Researcher: The target is bacterial ribosome hibernation promoting factor: MNIAITTRGYKAPARLKNYLQDKLKRLDRFANRIMGVEAILSYEKKDQVVEFKLKTPHKMIIVKEKSEDVFKSIDLAIDNLERQLAKIKEKIKEHDKVKMVENLVS

The starting nanobody, numbered sequentially along its chain, is: EVQLVESGGGLVQAGGSLRLSCAASGFTVSTSVLGWYRQAPGKQRVVVASIYLEDFTLYPDSVKGRFTISRDNAKNTVYLQMNSLKPEDTAVYYCAKLSGKIGGKDHWGQGTQVTVSS

Folding the sequences together gives this model.
């Protein structure tokens, strides 16, 4: 999985990059649907903002979460992204079931 | 005021074990991100264990399976259990509070020496 990390207004320390990379491993089960991931880290006063732009064959998935703790924002964003990927995977499975039934009837 | 005080370092033979303690004050360990780092003479300070929210932990391959970070929230204290120690583990070990704010300040203890003899 190809990962790009962008920070705005600061240089992200290694501990933050390492945390992001490790947490993104949870998405490896969807890796055949992931063409690329951009993680954008920023802050607005106390709010630590994490945005993921995840490219798939059909669309770009954008998730944005914020909190007063950057590690918490990352966790929230990964949870959200995983839920959206799971929903897409379920829709693909249902579509394939319908096609398989249609082919059997012919 | 954030303070971190390491203890438990010393001289130990290869294959032995040590437990380092980091007494914290001025913040709550249970809701913080903490790490153990080490610095050998002439080397850069490097991470050897980190603990995140909900006790998620990370270790570099060089110590994975040998070192364990943990915390005791009642004592506001972080531990590093070091097993199967090797001479290359010889270093000054530091406890750190890692900022959850991008651009924020990390806080460090004064360090405790660990020396592993062959």
């Amino acid at each position: 999985m190809n990962i790009a990390i962008t920070t705005r207004g600061y240089k992200a320390p290694a501990r933050l990059k390492n945390y992001l990379q490790d947490k993104l491993k949870r998405l490896d089960r969807f890796a055949n649907r992931i063409m690329g991931v951009e993680a954008i880290l920023s802050y607005e006063k106390k709010d630590q903002v994490v945005e993921f732009k995840l490219k798939t064959p059909h669309k770009m998935i954008i998730v944005k979460e914020k909190s007063e703790d950057v590690f918490k924002s990352i966790d929230l964003a990964i949870d959200n992204l995983e839920r959206q990927l799971a929903k897409i995977k379920e829709k693909i499975k249902e579509h394939d079931k319908v096609k398989m039934v249609e082919n059997l009837v012919s | 005021e954030v303070q971190l005080v390491e203890s438990g370092g010393g001289l130990v033979q290869a294959g032995g074990s040590l437990r380092l303690s980091c007494a914290a004050s001025g913040f709550t360990v249970s809701t913080s991100v903490l790490g153990w780092y080490r610095q050998a003479p002439g080397k850069q300070r490097v991470v050897v264990a980190s603990i995140y929210l909900e006790d998620f932990t990370l270790y570099p391959d060089s110590v994975k399976g040998r070192f364990t970070i943990s915390r005791d929230n009642a004592k506001n204290t972080v531990y590093l259990q070091m097993n199967s120690l090797k001479p290359e583990d010889t270093a000054v070990y530091y406890c750190a509070k890692l900022s959850g704010k991008i651009g924020g300040k990390d806080h460090w203890g004064q360090g405790t020496q660990v020396t592993v003899s062959s």

Modeller: The structures and binding effects discussed here all come from prediction, not measurement.

Researcher: Is G100I, in the binder's CDR3, predicted to enhance binding?

Modeller: No, it greatly reduces predicted binding. G100 makes a backbone-to-backbone hydrogen bond with target V70, whereas the mutant cannot be placed reliably, leaving the cause unclear. The starting design remains the template, the best so far.

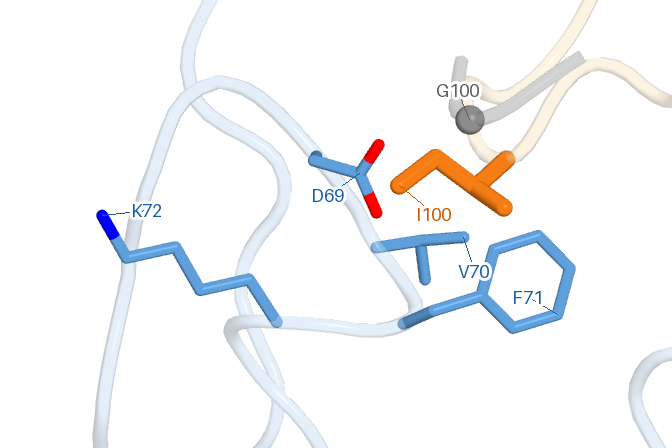
G100I overlaid on the template's pose near target D69, V70, F71 and K72, with the old residue gray, the new orange and the target blue. Each close-up shows one of several predicted models, with close polar atoms joined by dashes; some don't hold up in repeat predictions, and the text doesn't count them.

Researcher: Would F56H, in CDR2, hurt the binder's modelled grip?

Modeller: No, it should improve it. F56 rests against target Y19 and K23; histidine instead hydrogen-bonds to D22 on the same helix, and binder I102 gains contact with target L16. A polar partner seems to suit that acidic side chain. This mutant becomes the template.

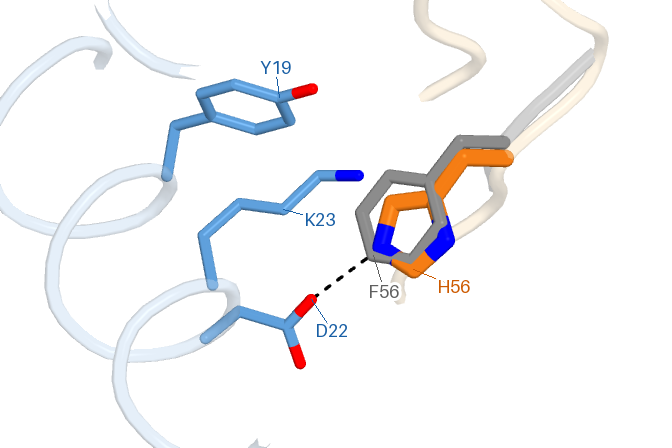
F56H beside target Y19, D22 and K23.

Researcher: On this new template, does G100I tend to improve or spoil predicted binding?

Modeller: It seems to do neither. Isoleucine keeps the backbone bond to target V70 and touches D69 and F71, but binder L53 loses target K72. Gain and loss may cancel, so G100 stays. The contacts don't explain why the two templates respond so differently.

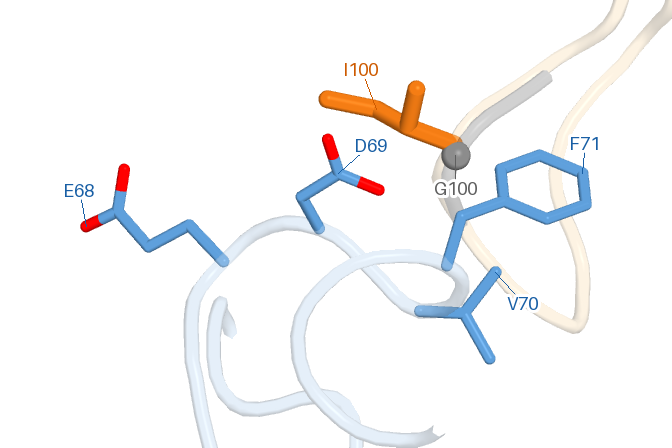
G100I with target E68, D69, V70 and F71.

Researcher: Which direction does computed binding move with Y52F, in CDR2?

Modeller: Sharply downward. Y52 lies against target Y19 and F71, and the mutant has no dependable pose. Only a hydroxyl is removed, and those ring contacts don't explain why it matters so much. Y52 stays.

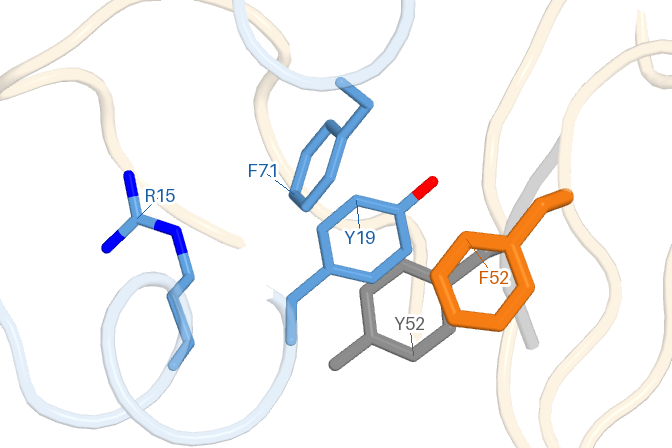
Y52F near target R15, Y19 and F71.

Researcher: Does S99R, in CDR3, enhance predicted binding?

Modeller: No, predicted binding falls steeply. The backbone of S99 hydrogen-bonds to target R15; arginine instead brings a positive charge close to it, suggesting repulsion. Binder K101 also loses its bonds to target R15 and E68, and binder I102 loses target L16. Serine is retained.

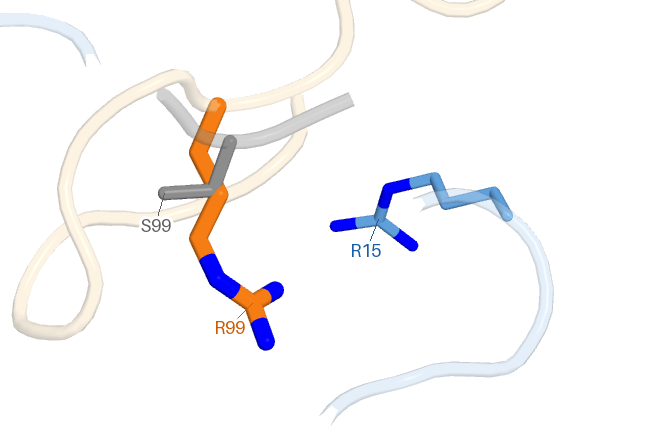
S99R next to target R15.

Researcher: Would H56L/K101R/I102V, spanning CDR2 and CDR3, hurt the modelled grip?

Modeller: Yes, it is expected to weaken it severely. In the template, H56 bonds to target D22, K101 engages target R15, Q48 and E68, and I102 nestles among target residues including L41, Y43 and V70. The mutant has no trustworthy pose, and no single change can be blamed. None is kept.

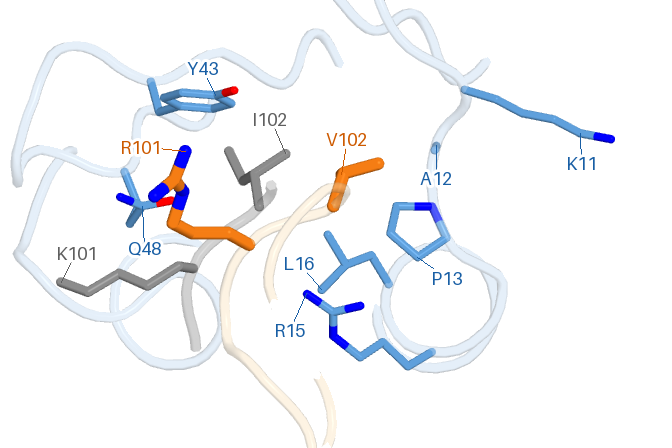
I102V and K101R overlaid on the template's pose, near target P13, R15, L16, Y43 and Q48.

Researcher: Does V33I/Y52F/G104Y, with a change in each CDR, improve or spoil predicted binding?

Modeller: It spoils it badly in the prediction. Binder V33 and Y52 normally meet target F71, while binder G104 only grazes target R15; the mutant's placement is uncertain. Y52F is damaging alone and could account for this, so the other changes can't be judged. The template stands.

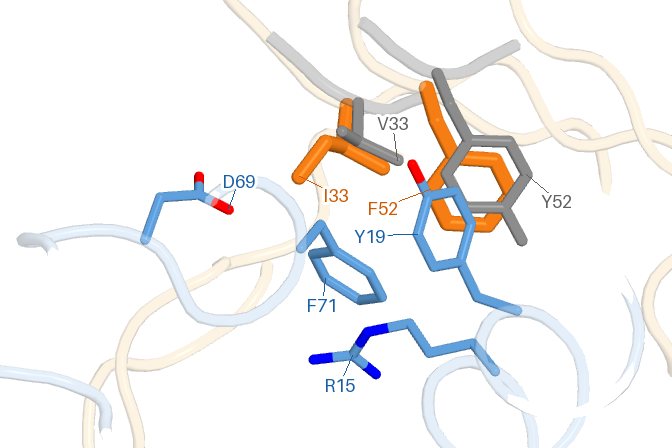
Y52F and V33I with target R15, Y19, D69 and F71.

Researcher: Which way does computed binding move with L58F/I102G/G103F?

Modeller: Far downward. In the template, L58 in CDR2 touches target D22 and G103 just brushes target Y43. Glycine at 102 removes the side chain covering the target's L41, Y43 and V70 patch. That is a plausible cost, but with combined changes and no reliable pose it remains a guess. All are dropped.

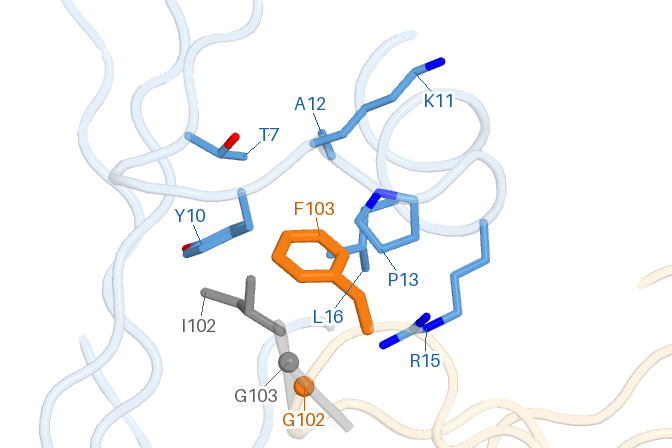
I102G and G103F overlaid on the template's pose, near target T7, Y10, P13, R15 and L16.

Researcher: Is G100L expected to enhance binding?

Modeller: No, it reduces predicted binding. Like isoleucine, leucine keeps the bond to target V70, adds D69 and F71, and costs binder L53 its contact with target K72. Binder H56 also switches its hydrogen bond from target D22 to K23, while binder L58 reaches target Y19. Bulk here may shift CDR2, so glycine stays.

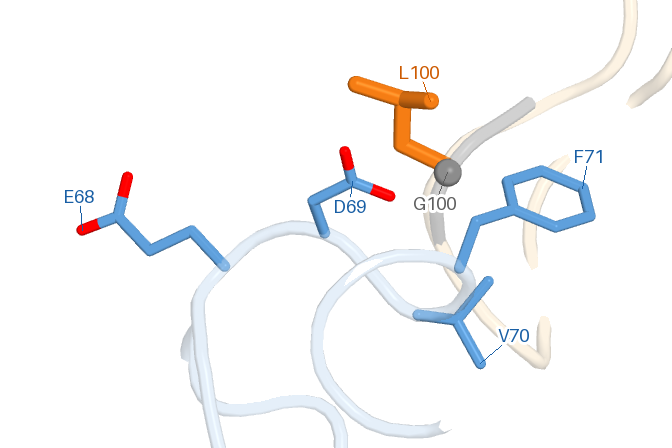
G100L beside target E68, D69, V70 and F71.

Researcher: Would L53F/I102V/G103M hurt the modelled grip?

Modeller: No, it is predicted to improve it. In CDR2, F53 keeps leucine's contacts with target F71 and K72 and adds D69. The smaller V102 gives up target Y10, L16 and S42 but holds L41, Y43, V70 and Q48, including the backbone bond to Q48. M103 lies against target Y43, which glycine hardly reaches, and binder L98 gains target F71. The added packing may outweigh the losses, though no change can be credited alone. This is the new template.

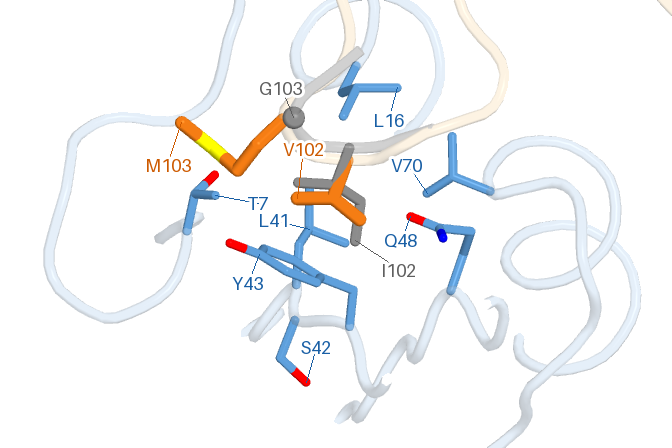
I102V and G103M among target L16, L41, S42, Y43, Q48 and V70.

Researcher: Does L98Y, in CDR3, tend to improve or spoil predicted binding?

Modeller: It tends to spoil it. Tyrosine touches target R15 and F71 just as leucine does, and binder V102 and G104 even gain backbone bonds to target Y10 and R15, respectively. The contacts don't explain the predicted drop. L98 stays.

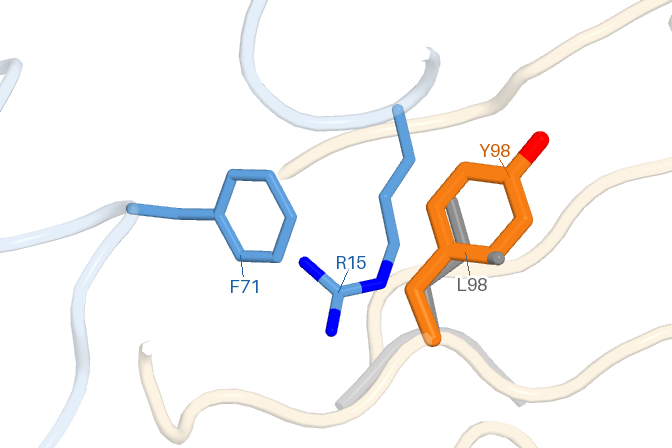
L98Y with target R15 and F71.

Researcher: Which direction does computed binding take with K101M?

Modeller: Downward. Methionine keeps contact with target Q48 and adds K46, but the backbone bonds from binder positions 101 and 99 to target R15 disappear, and binder L98 leaves target F71. New packing of binder H56 and L58 against target K23 and Y19 apparently fails to compensate. Lysine is retained.

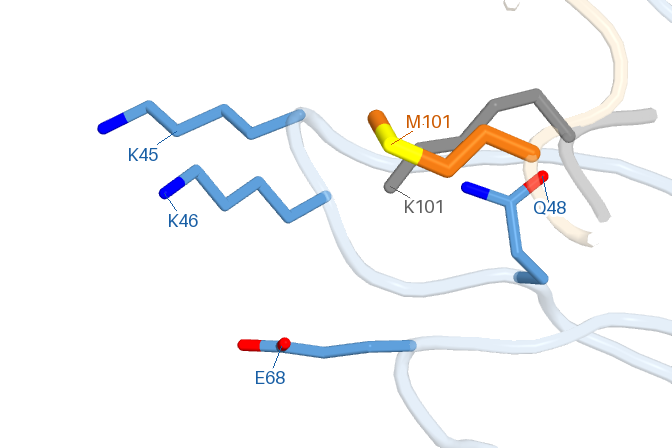
K101M near target K45, K46, Q48 and E68.

Researcher: Does V33W/L98W/K101Q enhance predicted binding?

Modeller: No, the prediction is much weaker. W33 still meets target F71, but W98 loses it and keeps only R15. Q101 bonds to the backbone of target K46, while binder positions 99 and 101 lose their bonds to target R15, and F53 loses target D69. Binder Y52, H56 and L58 gain contacts along the target's R15 to Y19 stretch, seemingly too little to offset that. The template is unchanged.

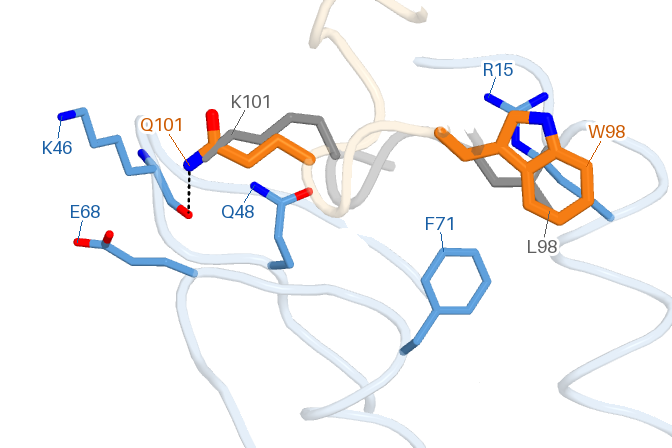
K101Q and L98W with target R15, K46, Q48, E68 and F71.

Researcher: Would L58Q/L98W/D106E hurt the modelled grip?

Modeller: Yes, it should weaken it greatly. Q58 still touches target D22, and W98 target R15 and F71. However, the salt bridge from D106 in CDR3 to target R15 becomes mere packing, although binder G104 gains a backbone bond there. The longer glutamate may misplace its charge, but its effect isn't isolated. None of these is carried forward.

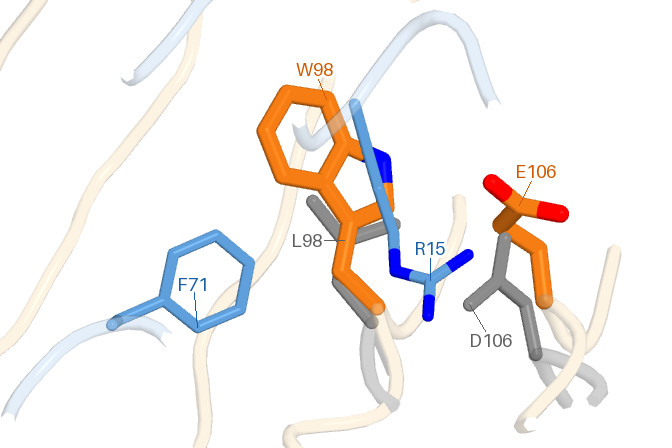
L98W and D106E beside target R15 and F71.

Researcher: Does Y52L improve or spoil predicted binding?

Modeller: It spoils it, by a large computed margin. Tyrosine spans target Y19 and F71, whereas leucine reaches only Y19. Losing that bridge may contribute, but phenylalanine also fares badly, so a ring alone seems insufficient. Y52 stays.

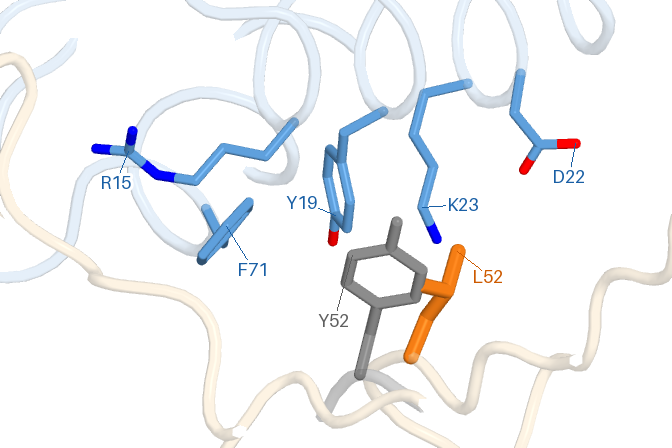
Y52L with target R15, Y19, D22, K23 and F71.

Researcher: Which way does computed binding move with M103K?

Modeller: Steeply downward. M103 leans on target Y43, and the lysine mutant finds no convincing pose. A charged tip may be costly where nonpolar methionine meets the ring. M103 is kept.

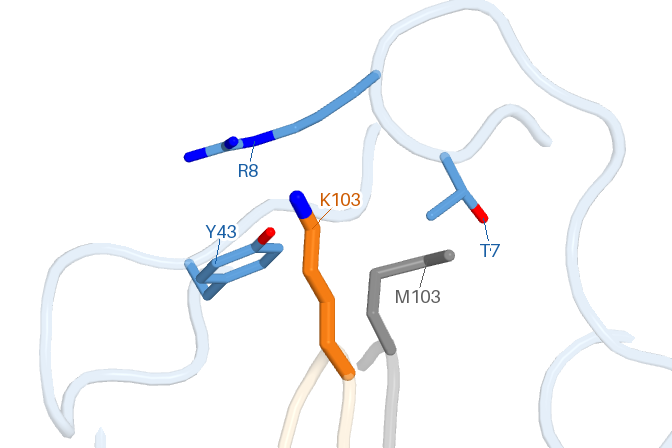
M103K overlaid on the template's pose near target T7, R8 and Y43.

Researcher: Which design ranks highest overall?

Modeller: The one carrying L53F/F56H/I102V/G103M, which has a confidently modelled interface and is predicted to bind far better than the start: EVQLVESGGGLVQAGGSLRLSCAASGFTVSTSVLGWYRQAPGKQRVVVASIYFEDHTLYPDSVKGRFTISRDNAKNTVYLQMNSLKPEDTAVYYCAKLSGKVMGKDHWGQGTQVTVSS

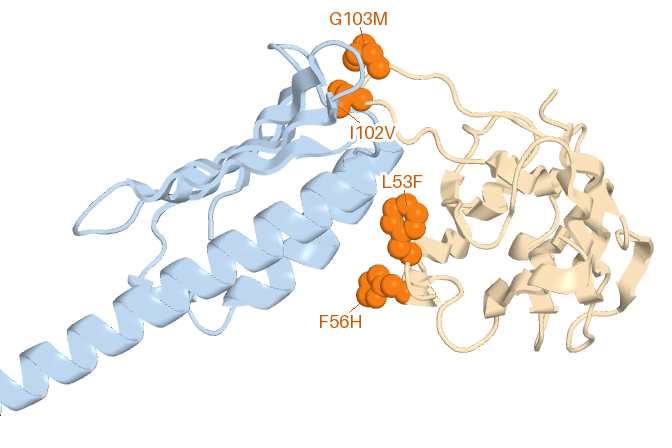
The final complex, with the target pale blue, the binder pale orange and side chains that differ from the start as orange spheres.

Researcher: What does this target want from a binder?

Modeller: Along the target's helices, the predictions favor tyrosine at binder position 52, spanning target Y19 and F71, and a polar histidine at 56 facing target D22. Nonpolar binder V33, F53 and L98 also gather around target F71.

In CDR3, they favor nonpolar side chains at 102 and 103 against the target strand bearing L41 and Y43, although the gain from F53, V102 and M103 is established only as a set. The favored design holds target R15 through backbone bonds from binder S99 and K101 and a salt bridge from D106, while binder G100 pairs with the backbone of target V70.

The predictions argue against positive charge at binder positions 99 or 103, replacing Y52 or K101, and large aromatics at 98. Extra bulk at 100 is neutral at best, even when it adds contacts.